# A nanobody against a hemerythrin-domain protein from Sphingomonas palmae

Target, a hemerythrin HHE cation binding domain-containing protein: MHDDHDRVHSLVAALRDQLGSDGPACAVTFARLRWSLTSDLLRHMALERLLLSRLQNTRDLRERCDQDERTFREHVARWPACAMQTRWHEYRSEFTAVLRLIEARLQFEQARRLTAAAPVGEVQRRSA

Starting nanobody (VHH): EVQLVESGGGLVQAGGSLRLSCVASGISFLGRGHAWYRQPPGNERDWVATINKLYEVYADSVKGRFTVSRDNAKNTLYLQMNSLEPEDTATYYCWDFRHHIWGQGTLVTVSS

Co-folded model of the target and the binder:
């Protein structure tokens, strides 16, 4: 599942390249990439949740990851194609922030995996 | 009624600092998260920073200079802006991911 990060990173980069000021660069390509990102990211998050559920002391981390997933799902539900086309500038601003959150999450997951060579994956964060 | 009200904007010299506030009424800041955006004169609104329970995430142009934070007891979102540059001149808005609302904005002008 490590190739999931590369695939999702590539989708995010391609989607950012499609975000023009007055619409996507190519509407058909953008729609396909949005579908692919939604499908692949939700599958990735489901797999990550399953892996965390098999580890000790991950409930707090899992809840935080679930809130991230809810944020993404609500963004998708809020922006069907007709709303996106009608309110492109509002959509573009929100989707840019969502894409940044996805990148940050993937970096967080990768950093945690690189440090999980220690016996117990560190799930306590510093202060809240 | 749900409202976000930004404040703390003003005129500042380059290299200076400002602290913006966004006070929420009719809602709790619990849950999904909040963001700061800015709209430079004559340009589109750009994302600045997001805070949720898991991350604080920043645009590359402000990383290391700006810090977003929340005070849940006061229902207030903050943006600490340091080492301000003329390119930071914009109207700054806060955004609530749960209720999908914007504030009215607060203007920041950075002079050289």
């Amino acid at each position: 599942m490590h190739d999931d990060h590369d695939r999702v990173h590539s989708l995010v980069a391609a989607l950012r390249d499609q975000l023009g000021s007055d619409g996507p660069a190519c509407a058909v390509t953008f729609a396909r990439l949005r579908w692919s990102l939604t499908s692949d990211l939700l599958r990735h998050m489901a797999l990550e949740r399953l892996l965390l559920s098999r580890l000790q002391n991950t409930r707090d981390l899992r809840e935080r990851c679930d809130q991230d997933e809810r944020t993404f799902r609500e963004h998708v539900a809020r922006w069907p194609a007709c709303a996106m086309q009608t309110r492109w500038h509002e959509y573009r601003s929100e989707f840019t922030a969502v894409l940044r959150l996805i990148e940050a999450r993937l970096q967080f997951e990768q950093a945690r995996r690189l440090t999980a060579a220690a016996p117990v994956g560190e799930v306590q964060r510093r202060s809240a | 009624e749900v409202q976000l009200v930004e404040s703390g904007g003003g005129l500042v010299q380059a290299g200076g600092s400002l602290r913006l506030s966004c006070v929420a009424s009719g809602i709790s800041f619990l849950g999904r998260g909040h963001a700061w955006y800015r709209q430079p004169p004559g340009n589109e609104r750009d994302w600045v920073a997001t805070i949720n329970k898991l991350y604080e995430v920043y645009a590359d142009s402000v990383k290391g200079r700006f810090t977003v934070s929340r005070d849940n007891a006061k229902n207030t979102l903050y943006l600490q802006m340091n080492s301000l540059e003329p390119e930071d001149t914009a109207t700054y808005y806060c955004w609530d991911f749960r209720h999908h609302i914007w504030g009215q904005g607060t203007l920041v002008t950075v002079s050289s």

The site was mainly helical, with a polar stretch around the target's Asp68, Glu74 and Arg78 and a more hydrophobic patch around its Ala97 and Leu101. The nanobody met it with all three CDR loops and part of its framework. Numbering is sequential along each chain rather than by an antibody scheme. All structures and binding effects here were computed, and none was measured in a laboratory.

## The loops at the polar stretch

In round 1, Arg32 to His in CDR1 probably impaired binding severely. Arg32 had formed a salt bridge with the target's Glu74 while lying against its like-charged Arg70. The variant could not be placed reliably, perhaps because a shorter, mostly neutral histidine could not keep that bridge.

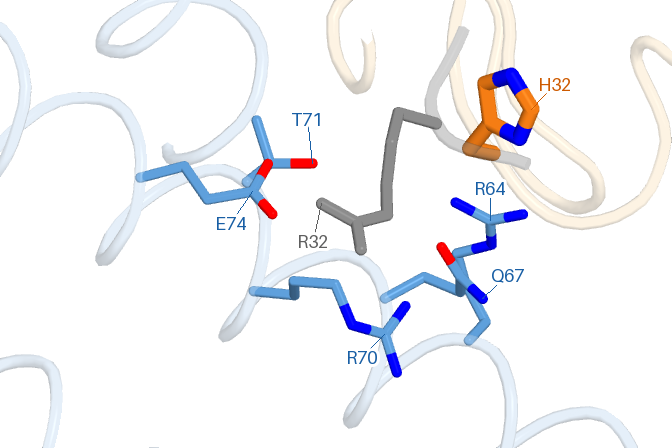
Arg32 to His near the target's Arg70 and Glu74, with the old side chain gray, the new one orange and target residues blue. Each close-up shows one of several predicted models, with close polar atoms joined by dashes; the text counts only contacts that most of the models share.

Round 2 combined Gly31 to Pro, Arg32 to Leu, Tyr55 to Leu and His100 to Phe, and predicted affinity sank far below the best design so far. No dependable pose emerged. Leucines could supply neither the salt bridge to the target's Glu74 nor Tyr55's hydrogen bond to the target's Asp68, though no single mutation could be blamed.

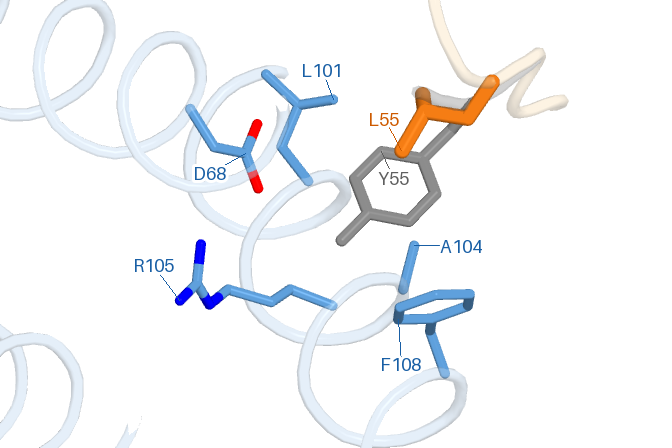
Tyr55 to Leu, laid onto the earlier pose, near the target's Asp68, Arg105 and Phe108.

In round 3, Lys53 to Asn in CDR2 made predicted binding no different. Lysine had only grazed the target's Arg64, whereas asparagine lay against it, made a backbone hydrogen bond with it and bonded to the target's Gln67. The extra contacts brought no evident gain, and the starting design stayed.

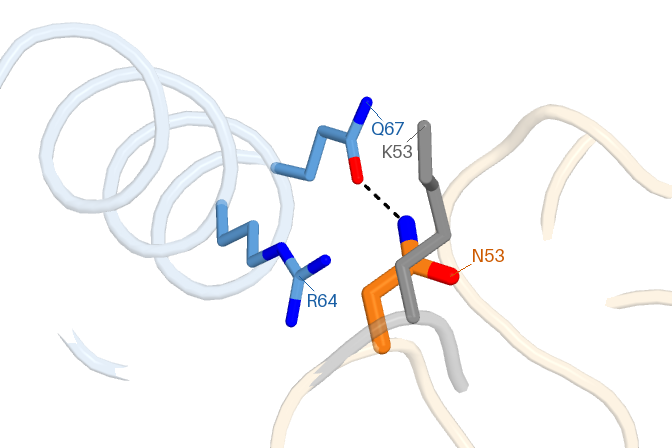
Lys53 to Asn beside the target's Arg64 and Gln67.

For round 4's variant, with Gly33 to Phe, Asn52 to Gln, Glu56 to Ile and His100 to Arg, computed affinity improved. Phe33 in CDR1 packed against the target's Thr71, Ala97, Val98 and Leu101, where glycine had made no lasting contact. The longer Gln52 kept the hydrogen bond to the target's Asp68, added one to Thr71 and touched Gln67 and Leu101.

The binder's Ile56 stayed clear of the interface, and its Arg100 rested on the target's Arg78 as histidine had, despite positive charge there and on Arg87. The binder's Phe97 gained contact with the target's Glu74 and His75. Burying hydrophobic surface and extending polar reach were plausible causes, though neither was isolated. All four mutations were carried forward.

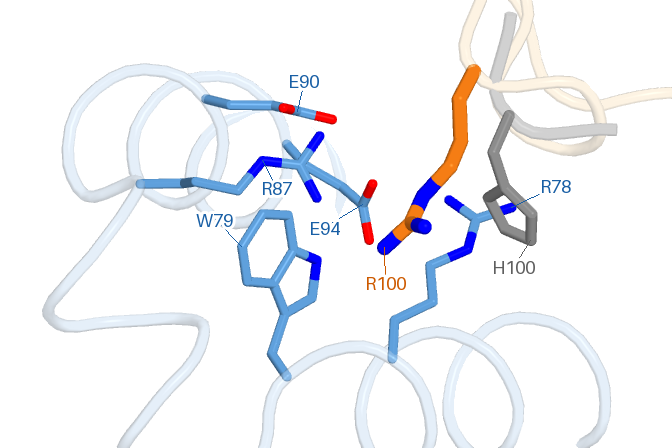
His100 to Arg near the target's Arg78, Arg87 and Glu90.

## CDR2 and its neighbors

The predicted effect of Ala59 to Leu in round 5 was neutral. Neither side chain held a steady contact with the target. The binder's Glu44 lost a recently gained hydrogen bond to the target's Ser21 at no apparent cost, and the mutation was not kept.

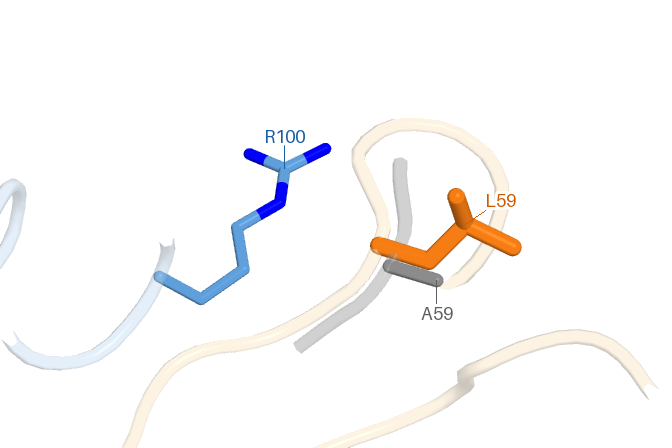
Ala59 to Leu near the target's Arg100.

In round 6, the modelled effect of Tyr55 to Ser, judged against the best design so far, was an improvement. Tyrosine had hydrogen-bonded to the target's Asp68 and Arg105 and leaned on Leu101 and Phe108. Serine traded these for a hydrogen bond to the target's Arg64. A smaller side chain may have let the loop settle more comfortably, and Ser55 was kept.

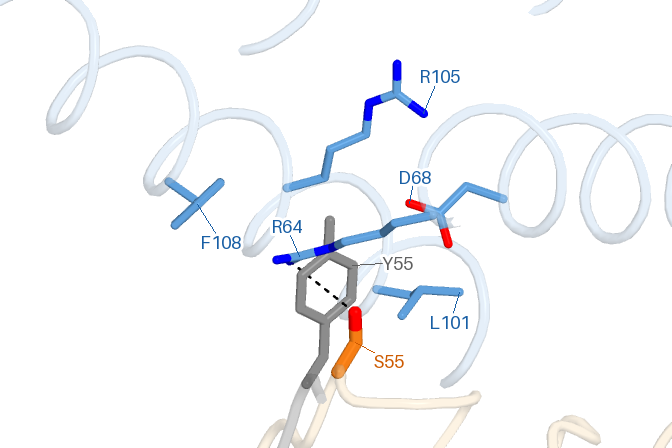
Tyr55 to Ser among the target's Arg64, Asp68, Arg105 and Phe108.

Round 7's Phe33 to Tyr, Ser55 to Asn, Tyr58 to Pro and Phe97 to Leu probably impaired binding greatly, leaving no trustworthy pose. Phe97 in CDR3 had spanned the target's Thr71, Glu74, His75, Arg78 and Glu94, a surface leucine might cover poorly. A hydroxyl at binder position 33 or a proline in the backbone could also have contributed.

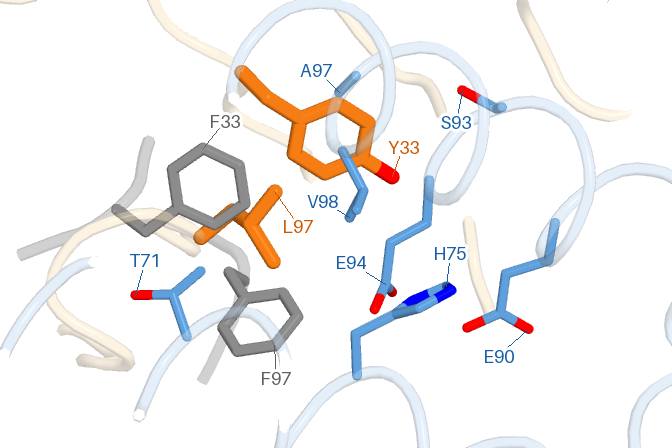
Phe97 to Leu and Phe33 to Tyr near the target's Thr71, His75, Glu94 and Val98.

With Phe29 to Ile, Lys53 to Asn and Ala59 to Leu in round 8, affinity probably rose above the best design so far. Binder position 53 exchanged a salt bridge with the target's Glu63 for a hydrogen bond to Gln67, while positions 29 and 59 stayed out of steady contact. Asn53 and Leu59 had each been neutral in earlier designs, so the gain may have come from Ile29 or from the changed context. All three were retained.

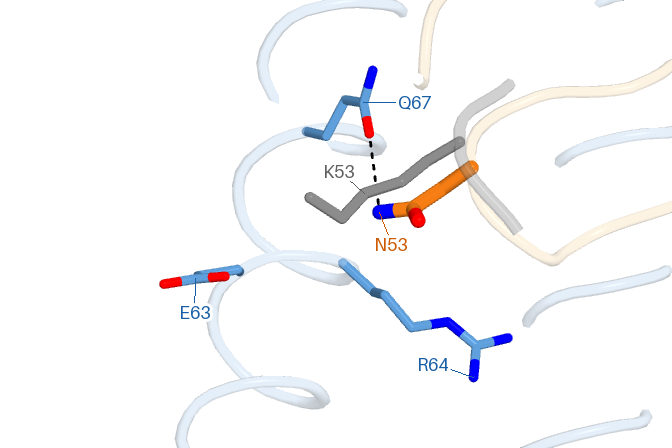
Lys53 to Asn beside the target's Glu63, Arg64 and Gln67.

## CDR3 and the nearby CDR1 and CDR2 positions

In round 9, Phe33 to Asn with Phe97 to Tyr made predicted binding much weaker, and the complex could not be modelled with confidence. Small, polar asparagine seemed a poor substitute for a ring lying on the target's Ala97, Val98 and Leu101, but the tyrosine could equally have been responsible.

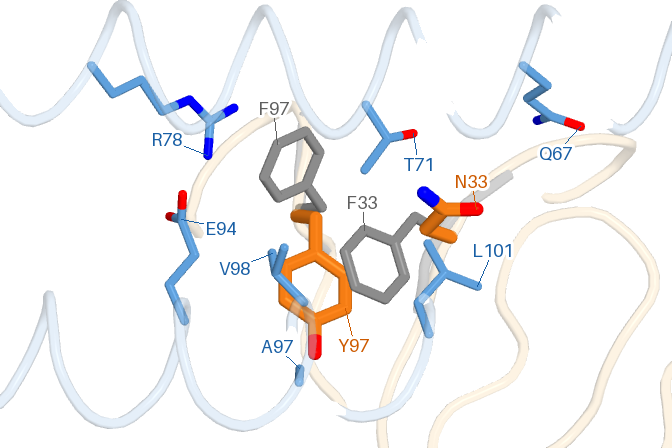
Phe97 to Tyr and Phe33 to Asn, laid onto the earlier pose, near the target's Thr71, Arg78 and Leu101.

For round 10's variant, Asn53 to Thr with Phe97 to Tyr, expected affinity declined sharply, again without a reliable pose. Threonine may have missed the hydrogen bond to the target's Gln67. Tyr97 was shared with round 9, suggesting that its hydroxyl fitted badly, although it was never tested alone.

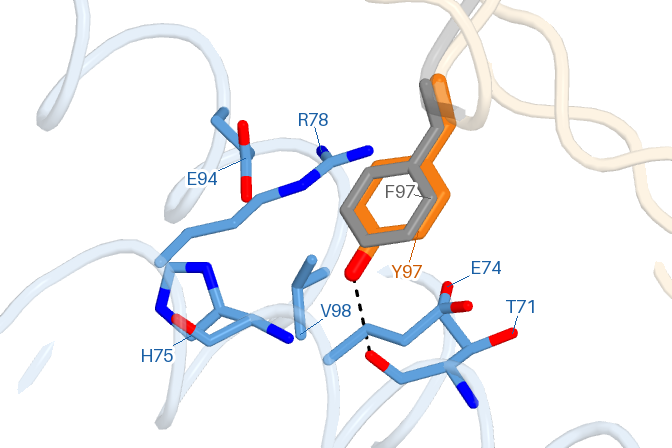
Phe97 to Tyr among the target's Thr71, Glu74, His75 and Glu94.

The computed effect of the binder's Arg100 to Glu in round 11 was strongly negative. Arginine had rested on the target's like-charged Arg78, so an acid might have seemed a better partner, yet no convincing pose resulted. The old contacts did not explain this, though repulsion from the target's nearby Glu90 and Glu94 was a possibility.

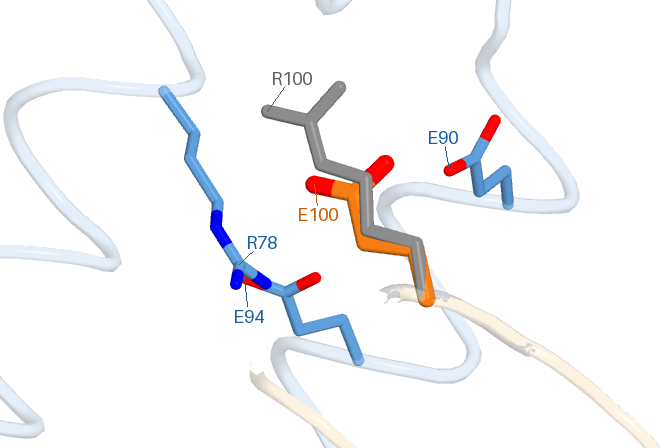
Arg100 to Glu, laid onto the earlier pose, near the target's Arg78, Glu90 and Glu94.

## Around the target's Leu101

In round 12, the predicted effect of Leu30 to Ser with Ser55 to Thr was an improvement on the best design so far. Binder position 30 had no steady contact either way. Thr55 gave up the hydrogen bond to the target's Arg64 and packed on Leu101, plausibly helped by its extra methyl group. The binder's Thr50 also met the target's Leu101, while its Val57 left the target's Ala104. Both mutations went forward, their shares unresolved.

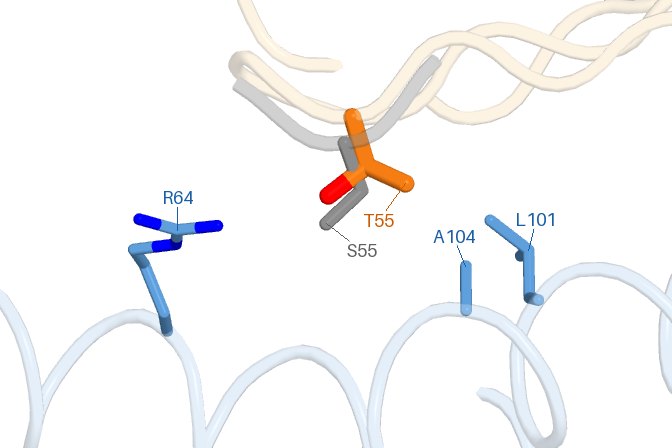
Ser55 to Thr near the target's Arg64, Leu101 and Ala104.

Round 13's Phe33 to Leu, Val57 to Asp, Leu59 to Ala and Arg98 to Pro probably impaired binding badly, and the pose became uncertain. Arg98 in CDR3 had made a salt bridge with the target's Glu74 and a backbone hydrogen bond with Arg78. Proline has neither a charge nor a backbone NH, making it one suspect alongside the loss of the Phe33 ring.

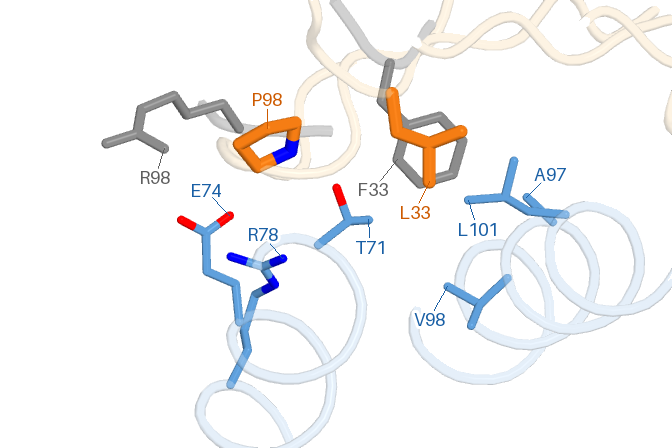
Phe33 to Leu and Arg98 to Pro near the target's Glu74, Arg78 and Leu101.

With Thr50 to Arg in round 14, affinity probably fell far below the best design so far. Like threonine, arginine touched the target's Leu101, and it added a salt bridge to Asp68 and a hydrogen bond to Thr71. However, the nanobody sat in a different pose, suggesting that the long side chain did not fit the earlier arrangement.

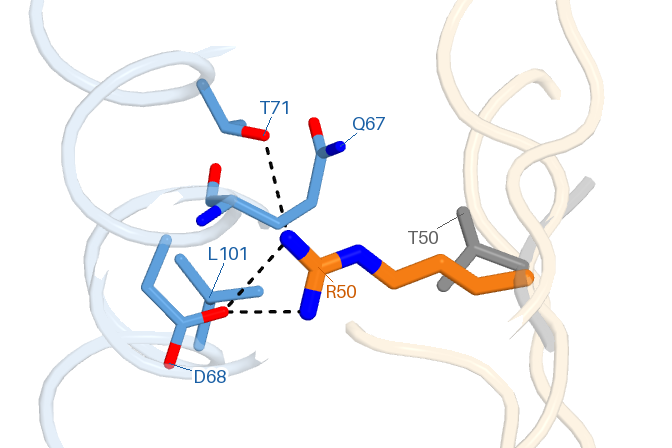
Thr50 to Arg, with the old binder laid onto the new pose, near the target's Asp68, Thr71 and Leu101.

In round 15, Gly31 to Ile, Gln52 to Thr and Val57 to Gln made modelled binding far weaker. Ile31 lost glycine's backbone hydrogen bond to the target's Gln67, and the shorter Thr52 lost the bonds to the target's Asp68 and Thr71. The binder's Thr50 and Thr55 also left the target's Leu101. New contacts, including those from Gln57 to the target's Ala104 and Gln107, apparently did not compensate.

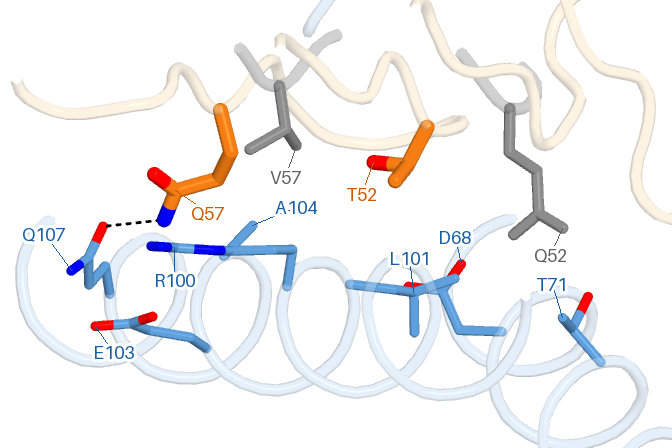
Gln52 to Thr and Val57 to Gln near the target's Asp68, Thr71 and Gln107.

## The edge and center of the interface

For round 16's Tyr58 to Trp variant, predicted affinity declined. Tyrosine had only brushed the target's Arg100, and tryptophan made no steady contact. So small a change in contacts did not account for the loss.

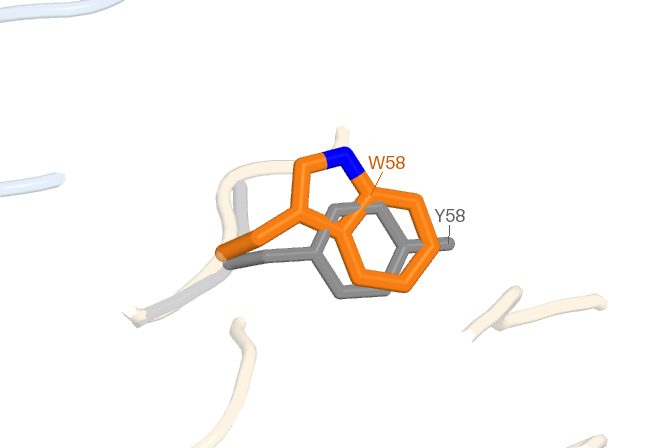
Tyr58 to Trp, with no target residue close enough to be drawn.

The expected effect of Phe97 to Val in round 17 was strongly negative, with no credible pose. Short, branched valine probably could not cover the surface between the target's Thr71, Arg78 and Glu94 as the flat ring had. This single mutation gave the clearest evidence for the importance of Phe97.

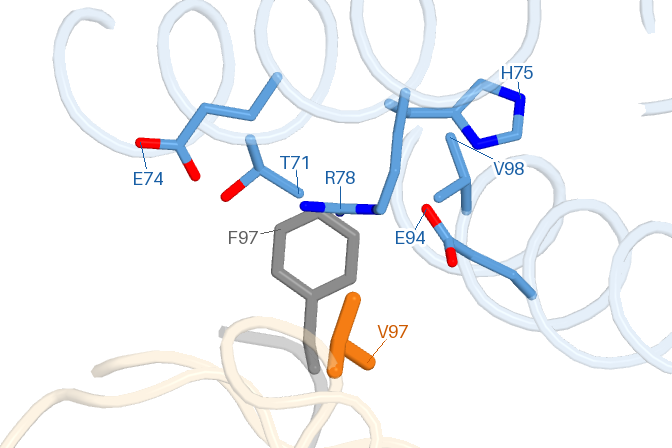
Phe97 to Val among the target's Thr71, His75, Arg78 and Glu94.

In round 18, the computed effect of Tyr58 to Phe, Arg98 to Tyr and Arg100 to Pro was a large reduction against the best design so far. The binder's arginines had by then formed salt bridges, Arg98 with the target's Glu74 and Arg100 with its Glu90, and both bridges vanished. New hydrogen bonds, from Tyr98 to the target's Thr71 and through the backbone between Phe58 and the target's Arg100, seemed inadequate replacements.

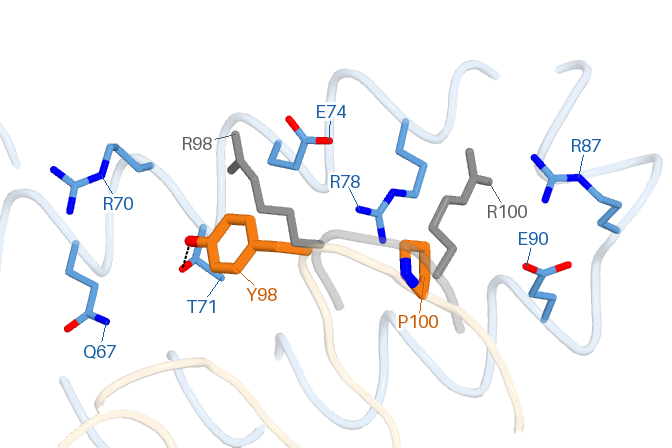
Arg100 to Pro and Arg98 to Tyr near the target's Glu74, Arg78 and Glu90.

Round 19's Phe33 to Leu with Gln52 to Pro probably impaired binding heavily. Leu33 kept much of the ring's packing but missed the target's Val98. Pro52 still touched the target's Leu101 but could not hydrogen-bond to Asp68 or Thr71. Either loss could have mattered.

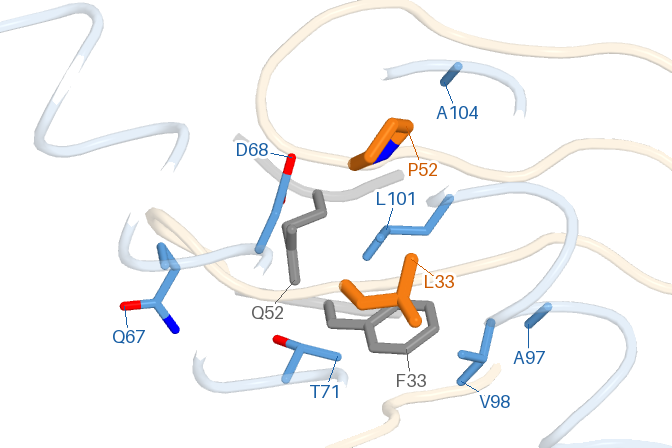
Phe33 to Leu and Gln52 to Pro near the target's Asp68, Thr71, Val98 and Leu101.

## The resulting interface

The best design overall came from round 12, with a confidently modelled interface and predicted binding far better than at the start.

Final nanobody: EVQLVESGGGLVQAGGSLRLSCVASGISISGRFHAWYRQPPGNERDWVATIQNLTIVYLDSVKGRFTVSRDNAKNTLYLQMNSLEPEDTATYYCWDFRHRIWGQGTLVTVSS

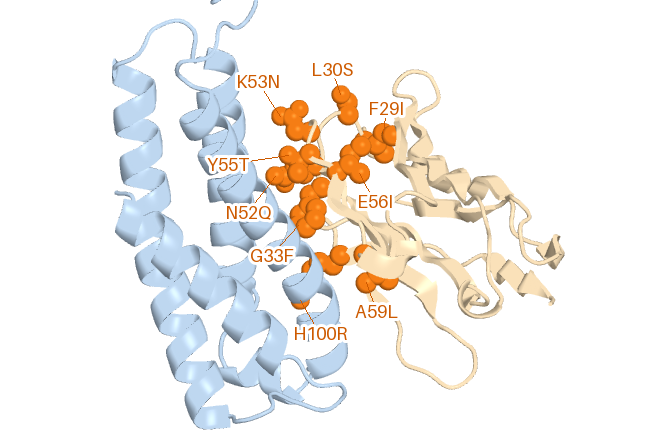
The final complex, with the target pale blue, the binder pale orange and side chains that differ from the start as orange spheres.

The predictions favored phenylalanine at binder position 33, covering the target's Ala97, Val98 and Leu101, and at position 97, lying across its Thr71, His75 and Arg78. They favored glutamine at 52 to reach the target's Asp68 and Thr71, and arginines at 98 and 100 to pair with its Glu74 and Glu90. Small side chains suited binder positions 50 and 55 beside the target's Leu101, while the framework's Tyr37 and Trp47 supported the interface at the target's Ser93 and Ala97. Support for positions 33, 52 and 98 came only from combined mutations.

The predictions argued against valine at binder position 97, an acid at 100, arginine at 50, tryptophan at 58 and, in the starting design, histidine at 32. Every variant that introduced proline also fared poorly, though always alongside other mutations. Overall, modelled binding appeared to depend more on preserving the fit of the rings and their polar neighbors than on adding contacts.